Designing a minibinder for a competence protein

The target is a competence protein from Alteromonadaceae, and the sequence used may be just one domain of it.

Target sequence: MKKLISGLLVLSALAIQTPAVHAQPADSENTQANEGRSQQQRIDLNSATVEQLVTLPGVGQSKAKAIIKYREEVGPFLEVAQLTQVKGIGEKMLNKIEGYVQVR

The binder is a 72-residue helical minibinder.

Starting design: SAEEEKEALEERFEYAYYFAKDREGRRRVLRRELRRQAKLVKKYPKERRRLLRAFNRTARRLMEEAKREEAQ

A model of the two together, with the target as the first chain:
């Protein structure tokens, strides 16, 4: 309901605001996508293998298998914080590894 | 019973998640509810898989709703 009203109003405002003025930061986006991101690859929790997971600080084979077991039994990870539902992984460990993982 | 406690947590979770002001607030709500779910599962260990699956379904739905709201 309120989405329909917002949609109509947004469309009107969008036509005024978005045009070319904000085109791309065209010349400023040259190679950044290939540079910064390509050197930092975070492990996808929903597709990671045991070998990938054991590279995480504090994660050995037991915890890596528990992560995989969790996604098989419960369902795909929806958020990195769900790691605390995995046996053996608490908030302290989550804080150490959350920068190395992601959920796609 | 486990079912009654699950439903109470879900209602609390849904309200808090909807009321959160931004993405970081929703993340904090989710983290808090994960701790509550851990306690619930500890109280009813024979129900662990069922309880966690139910929570995952609810969380998925709420996250999908939040994504739709952000896209508008």
């Amino acid at each position: 309901m309120k989405k329909l009203i917002s949609g109509l109003l947004v469309l009107s405002a969008l036509a005024i605001q978005t045009p070319a003025v904000h085109a791309q930061p065209a010349d400023s986006e040259n190679t950044q996508a290939n540079e910064g991101r390509s050197q930092q690859q975070r492990i996808d929790l929903n597709s990671a293998t045991v070998e990938q997971l054991v590279t995480l600080p504090g994660v050995g084979q037991s915890k890596a298998k528990a992560i995989i077991k969790y996604r098989e039994e419960v369902g795909p990870f929806l958020e990195v914080a769900q790691l605390t539902q995995v046996k053996g992984i608490g908030e302290k460990m989550l804080n150490k590894i959350e920068g190395y993982v992601q959920v796609r | 019973s486990a079912e009654e406690e699950k439903e109470a947590l879900e209602e609390r979770f849904e309200y808090a998640y909807y009321f959160a002001k931004d993405r970081e607030g929703r993340r904090r709500v989710l983290r808090r509810e994960l701790r509550r779910q851990a306690k619930l599962v500890k109280k009813y260990p024979k129900e662990r898989r069922r309880l966690l699956r139910a929570f995952n379904r609810t969380a998925r739905r709420l996250m999908e709703e939040a994504k739709r709201e952000e896209a508008q």

The site on the target combines helical residues (Y70, E73, V74, A81, Q82, T84, Q85, E91, L94, E98) with loop residues (G75, P76, L78, E79, V86, K87). The binder meets it with its second and third helices. Every structure and binding verdict here comes from computation, not measurement. Each mutant is built from, and compared with, the working design, meaning the best so far.

Problem: Going by the prediction, can I order R to I at position 49 without worrying about losing binding?

Solution: Yes, predicted binding improves. On the binder's third helix, R49 only grazes target E73, whereas I49 packs against it. A compact, branched side chain may settle against the glutamate's carbon stem better than a flexible arginine does. This mutant becomes the working design.

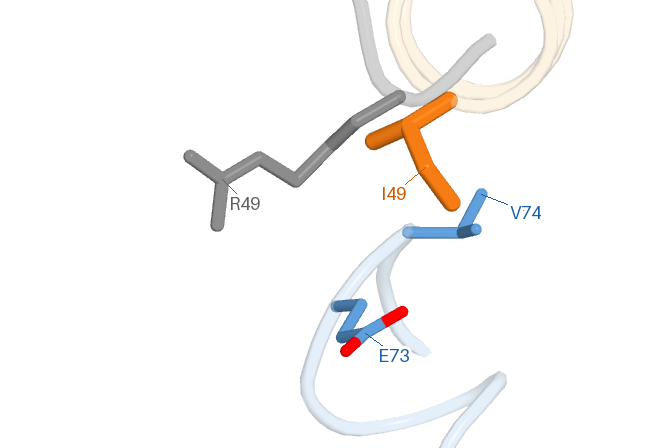
R to I at position 49 beside target E73 and V74, with the old side chain gray, the new one orange and target residues blue. Only one of the repeated predictions is pictured each time, with dashes for its possible hydrogen bonds; some don't hold up in repeat predictions, and the text doesn't count them.

Problem: In the model, does L to F at position 30 tighten or loosen the complex?

Solution: It tightens the modelled complex. L30, on the binder's second helix, rests against target E79. F30 keeps that contact and also reaches target Q82, so the broad ring probably covers more of this surface. The replacement joins I49 in the working design.

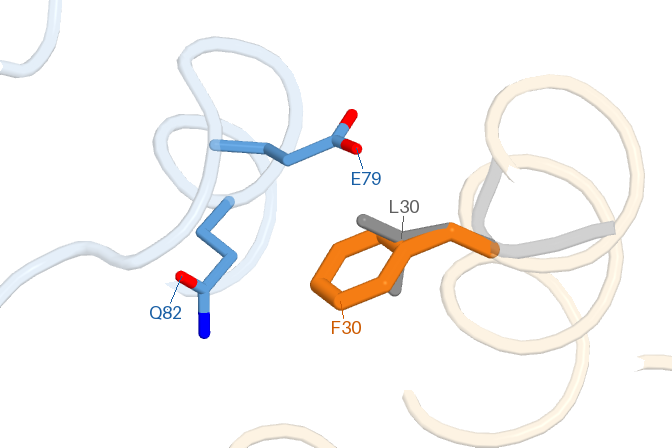
L to F at position 30, with target E79 and Q82.

Problem: Could you say whether R to G at position 27, R to E at 31 and R to K at 53 are favourable together?

Solution: They are predicted to be neutral. Binder R27, by now only brushing target E79, loses that touch. Binder R31 gives up packing on target A81 and a salt bridge to E98. K53 still lies against target V74 but lacks the arginine's hydrogen bond to the E73 backbone. Binder R35 also loses its bridge to target E91, while binder N56 gains packing on L78. These polar links seem individually dispensable, although gains could mask losses. The working design stays.

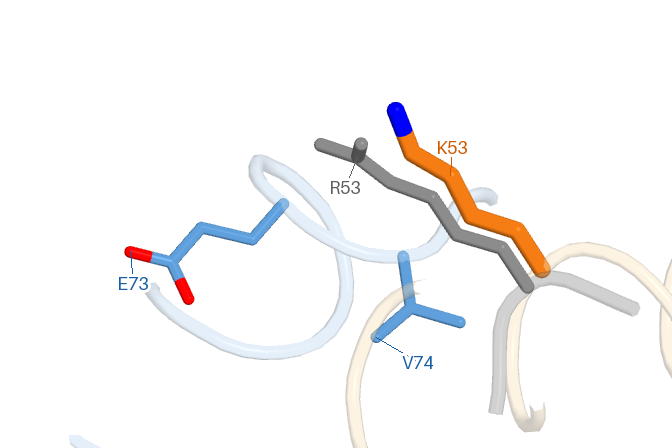
R to K at position 53, with target E73 and V74.

Problem: Does R to H at position 35 leave predicted binding unchanged?

Solution: Yes, essentially. R35, on the binder's second helix, packs against target E91 and forms a salt bridge with it. H35 offers a hydrogen bond instead, which suggests that a full positive charge is unnecessary here. The working design keeps R35.

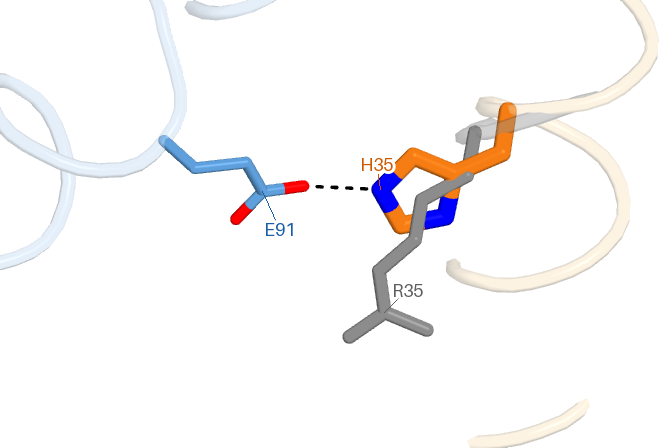
R to H at position 35, with target E91.

Problem: Indicate whether R to H at position 31, R to M at 53 and M to W at 63 raise, lower or preserve binding.

Solution: They lower predicted binding sharply. Binder H31 stays on target A81 but swaps the E98 salt bridge for a hydrogen bond to E79. M53 keeps target V74 without bonding to the E73 backbone, and W63 keeps target L78 but leaves E79. The pose shifts, separating binder R35 from its bridge to E91 and binder R48 from K87. The bulky tryptophan may push the binder aside, but its effect is not isolated. The mutant is dropped.

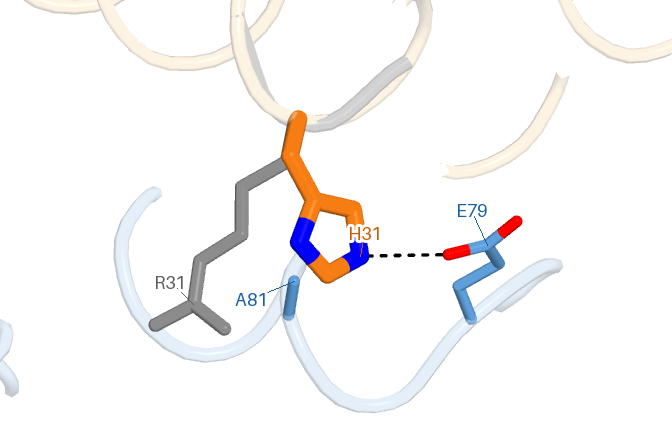
R to H at position 31 with target E79 and A81, the old binder laid onto the new pose.

Problem: According to the model, can I order R to H at position 31, V to K at 41 and I to L at 49 without losing binding?

Solution: No, predicted binding drops. Binder H31 holds target A81 but loses the E98 bridge. K41 skims target Q85, where valine had no steady contact. L49 packs on target E73, which I49 only grazes in this comparison, and binder L52 gains target Y70. Since the E98 bridge was lost harmlessly before, these contacts do not readily explain the decline. Nothing is kept.

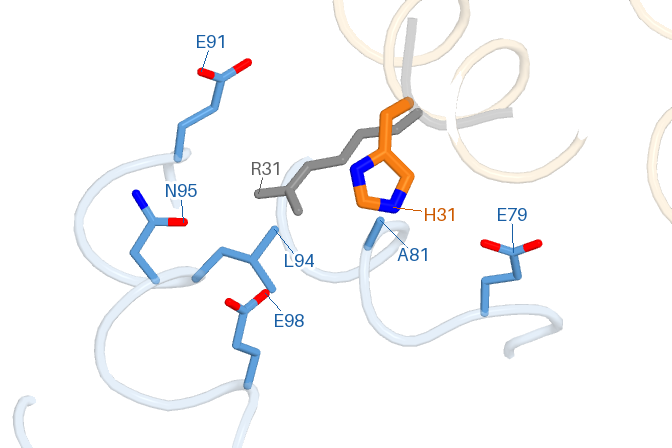
R to H at position 31, with target E79, A81, E91, L94, N95 and E98.

Problem: Does F to K at position 30 tighten or loosen the modelled complex?

Solution: It loosens it greatly in the model. Binder K30 packs on target E79 and even forms a salt bridge with it, but the contact with Q82 is gone. Leucine and phenylalanine both do better, so this spot appears to reward nonpolar coverage over charge pairing. F30 stays.

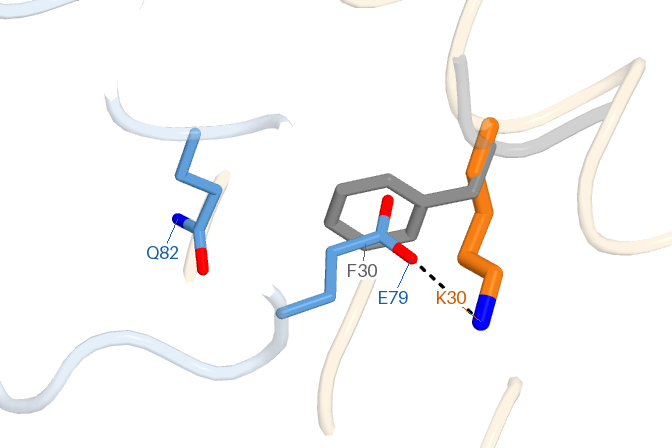
F to K at position 30, with target E79 and Q82.

Problem: Would you call R to S at position 35, Q to R at 37 and R to K at 53 a favourable set?

Solution: No, the prediction is unfavourable. Binder S35 loses target E91 entirely, R37 loses the glutamine's light touch on target Q85, and K53 again keeps V74 without the E73 backbone bond. K53 appeared in a neutral mutant, so suspicion falls on the other replacements; serine may simply be too short to reach E91. The set is discarded.

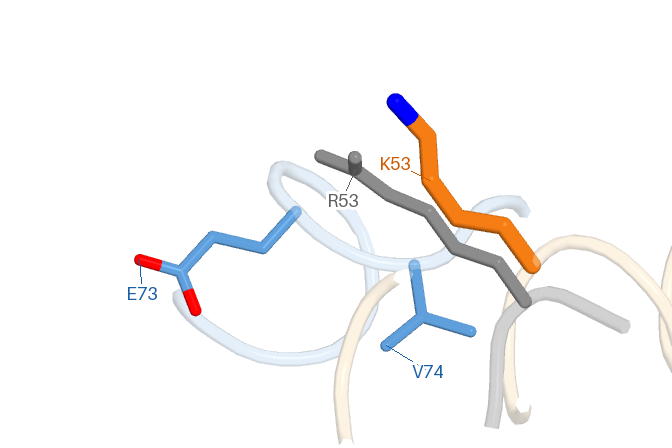
R to K at position 53, with target E73 and V74.

Problem: Do F to Q at position 30, L to F at 34 and R to L at 60 leave binding unchanged?

Solution: No, predicted binding falls steeply. Binder Q30 retains target E79 but loses Q82. F34 preserves the leucine's packing on target A81, Q82 and Q85 and its backbone hydrogen bond to Q85, and adds E79. L60, like arginine, lies against target L78. Binder Q37 also gains a bond to Q85, and binder N56 packing on L78. Added contacts do not rescue the mutant. Losing the ring at 30 is a plausible cause, echoing the lysine result, though the other replacements may contribute. None is kept.

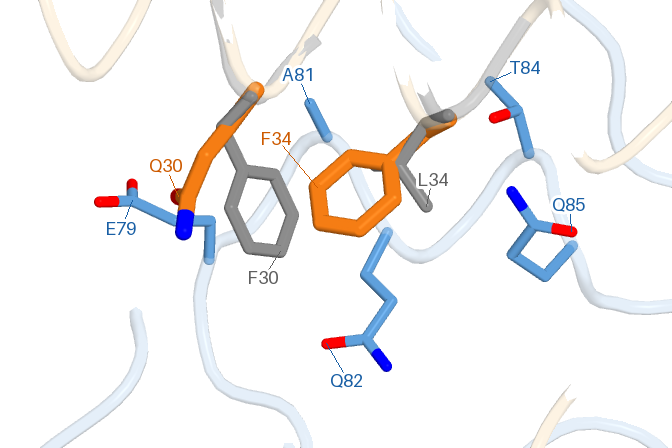
L to F at position 34 and F to Q at 30, with target E79, A81, Q82, T84 and Q85, the old binder laid onto the new pose.

Problem: Indicate whether L to T at position 34, L to W at 52 and A to D at 59 raise, lower or preserve binding.

Solution: They lower predicted binding severely, and the model cannot place the binder reliably. In the working design, L34 sits on target A81, Q82 and Q85, L52 on V74 and Q85, and A59 just beside L78. Shrinking one central leucine, enlarging the other and putting a charge near a nonpolar residue could each spoil the fit. The working design stands.

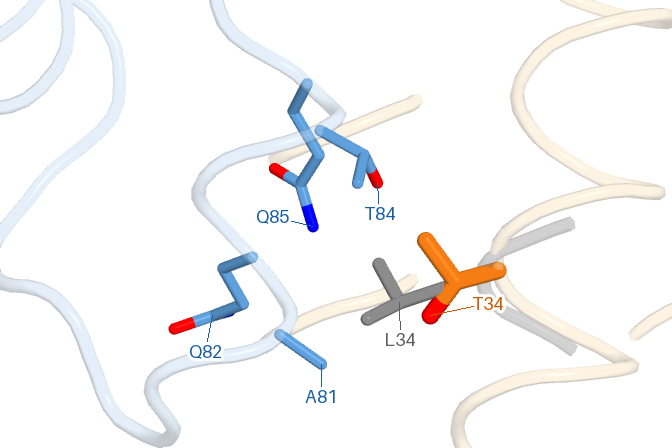
L to T at position 34, with target A81, Q82, T84 and Q85.

Problem: On the model's evidence, can I order R to G at position 48 without losing binding?

Solution: No, binding is expected to drop. R48, on the binder's third helix, hydrogen bonds to the backbone of target Q85 and packs on K87, while glycine makes no lasting contact. Those interactions apparently outweigh having like charges close together, and glycine may also weaken the helix. R48 stays.

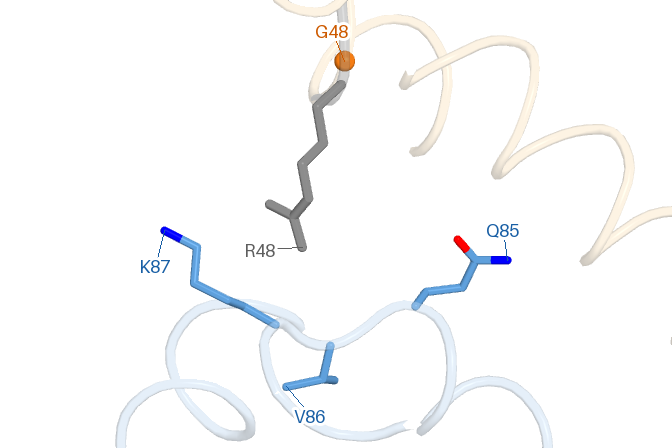
R to G at position 48, with target Q85, V86 and K87.

Problem: In the model, does L to T at position 52 tighten or loosen the complex?

Solution: It loosens the modelled complex. Binder L52 spans target V74 and Q85, whereas T52 touches Y70 and V74 and lets go of Q85. Binder R48, a helical turn away, also loses its hold on Q85 and K87. The longer leucine probably helps seat this whole stretch, and it is retained.

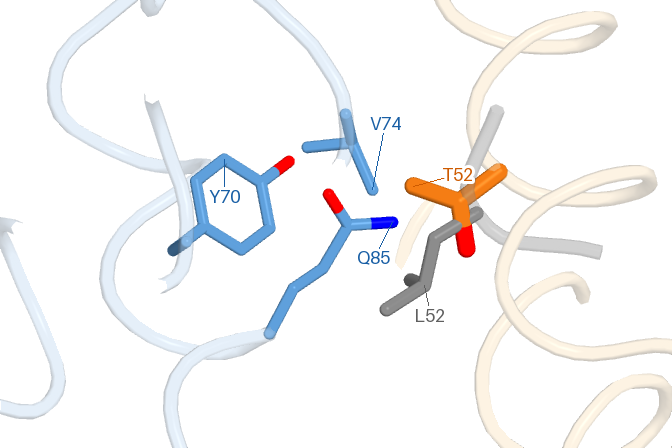
L to T at position 52, with target Y70, V74 and Q85.

Problem: Could you say whether R to A at position 32 is a favourable change?

Solution: It is predicted to be neutral. Although position 32 lies on the binder's second helix, neither side chain makes steady contact with the target, so there is probably little to lose. The working design is unchanged.

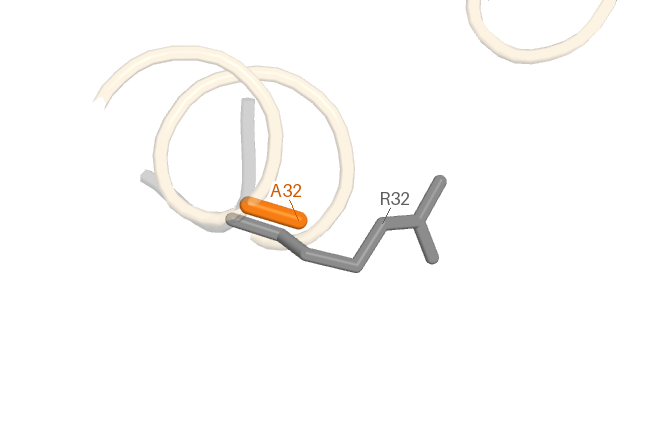
R to A at position 32, with no target residue near enough to draw.

Problem: Do R to N at position 31, A to Y at 38 and N to L at 56 leave binding unchanged?

Solution: No, predicted binding falls heavily, and no trustworthy pose emerges. Beforehand, binder R31 contacts target A81 and E98, A38 lies just beside Q85, and N56 hydrogen bonds to Q82 and the P76 backbone. A leucine side chain cannot make those bonds, and tyrosine may crowd Q85, but the causes cannot be separated. The mutant is dropped.

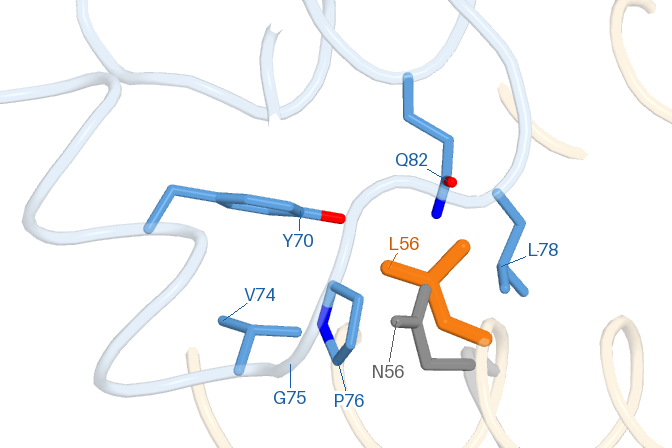
N to L at position 56 with target Y70, V74, G75, P76, L78 and Q82, the mutant laid onto the earlier design's pose.

Problem: Indicate whether R to K at position 27 raises, lowers or preserves binding.

Solution: It preserves predicted binding. Both side chains merely brush target E79 from the binder's second helix, as suits a peripheral position that also accepted glycine in a neutral mutant. R27 remains.

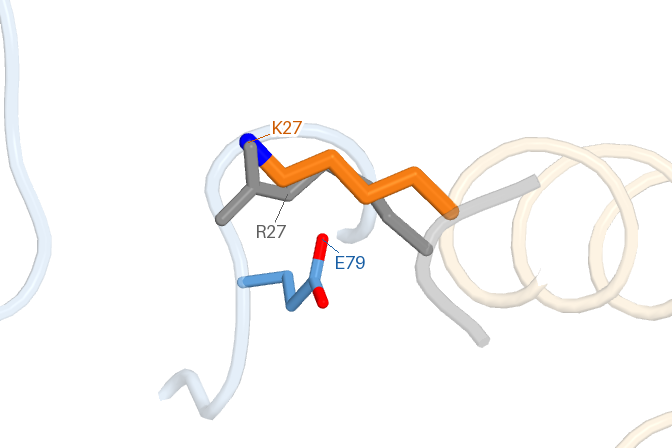
R to K at position 27, with target E79.

Problem: Going by the prediction, can I order I to L at position 49, R to L at 53 and A to Q at 59 without losing binding?

Solution: No, predicted binding drops a long way. Binder L49 packs on target E73, and L53 keeps V74 but loses the E73 backbone bond. Q59, replacing an alanine that skimmed target L78, hydrogen bonds to Q82, while binder N56 loses its bonds to both Q82 and P76. The new glutamine may displace N56, though it is never tested alone. Nothing is carried forward.

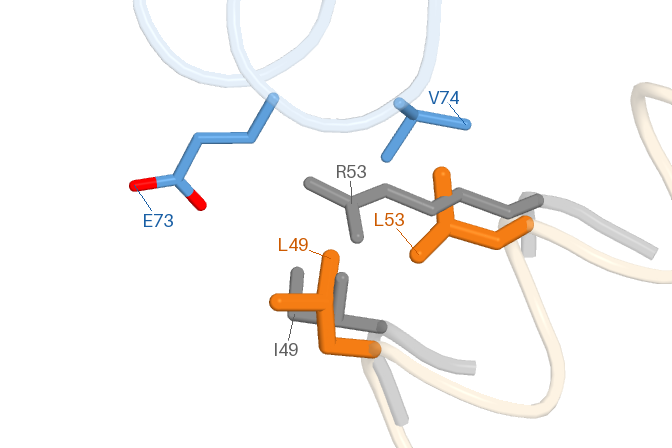
R to L at position 53 and I to L at 49, with target E73 and V74.

Problem: Do R to D at position 12, N to Q at 56 and M to I at 63 tighten or loosen the modelled complex?

Solution: They tighten it in the model. Binder Q56 keeps the hydrogen bonds to target Q82 and the P76 backbone, and adds packing on V74, G75 and L78. I63 stays on target L78 but leaves E79. Position 12, on the binder's first helix, makes no steady contact before or after. The glutamine's extra carbon, filling space while preserving the amide, is a plausible explanation, but the gain belongs to the set. All three enter the working design.

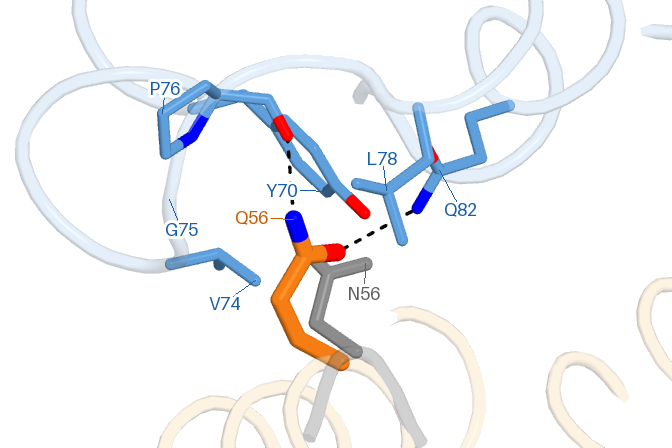
N to Q at position 56, with target Y70, V74, G75, P76, L78 and Q82.

Problem: Would you call V to T at position 41 a favourable change?

Solution: The prediction is neutral. Neither of these similarly shaped side chains on the binder's second helix steadily touches the target. Binder R48 moves off target K87 at no evident cost, hinting that its bond to the Q85 backbone matters more. V41 stays.

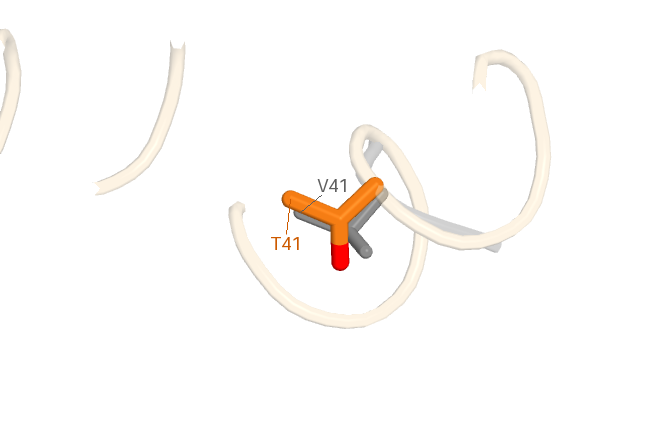
V to T at position 41, with no target residue near enough to draw.

Problem: Do F to A at position 19, A to G at 59 and E to A at 69 leave binding unchanged?

Solution: No, predicted binding goes down. Binder positions 19 and 69 have no steady target contact either way, and G59 grazes target L78 just as alanine does. The contacts do not explain the loss; removing a large side chain from the first helix or putting glycine in the third might destabilise the binder itself. The mutant is not kept.

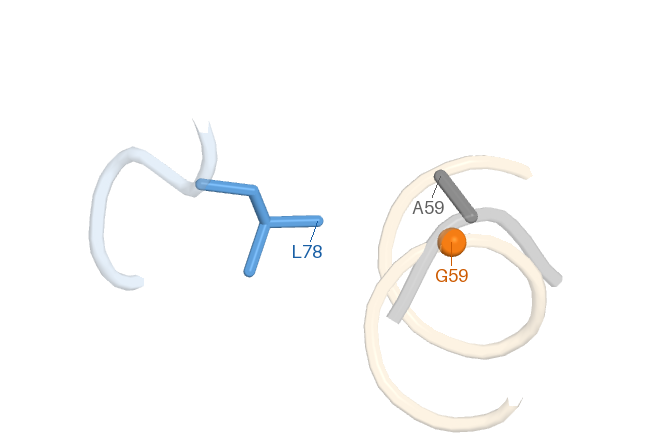
A to G at position 59, with target L78.

The best design overall carries R to D at position 12, L to F at 30, R to I at 49, N to Q at 56 and M to I at 63. Its predicted binding is far better than the starting design's, and its interface is modelled with confidence.

Final design: SAEEEKEALEEDFEYAYYFAKDREGRRRVFRRELRRQAKLVKKYPKERIRLLRAFQRTARRLIEEAKREEAQ

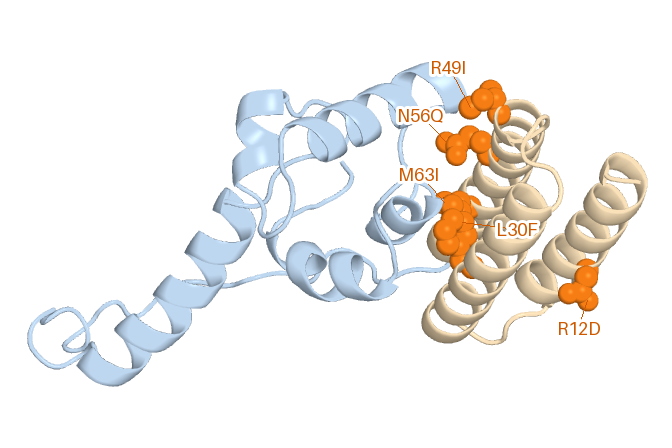
The final complex, with the target pale blue, the binder pale orange and side chains that differ from the start as orange spheres.

The predictions favour a close-packed interface supported by hydrogen bonds to the target's backbone. On the binder's second helix, they prefer an aromatic ring at 30 over target E79 and Q82. L34 lies across target A81, Q82 and Q85, and is replaced only in mutants that fare badly. Position 35 accepts arginine or histidine, both able to reach target E91.

On the third helix, the predictions favour arginine at 48 for the target's Q85 backbone, isoleucine at 49 beside E73, and leucine at 52 between V74 and Q85. Position 56 appears to want an amide that bonds to target P76 and Q82, with glutamine in the best combination. Binder R53 covers target V74, while R60 and I63 flank L78. Binder positions 27 and 32 are more forgiving, and the salt bridges to target E91 and E98 look less important than the packing.

The predictions argue against lysine at binder position 30, glycine at 48 and threonine at 52. With less certainty, because these come in combinations, they also warn against added bulk at 38, 52 or 63, removing the amide at 56, and replacing the alanine at 59.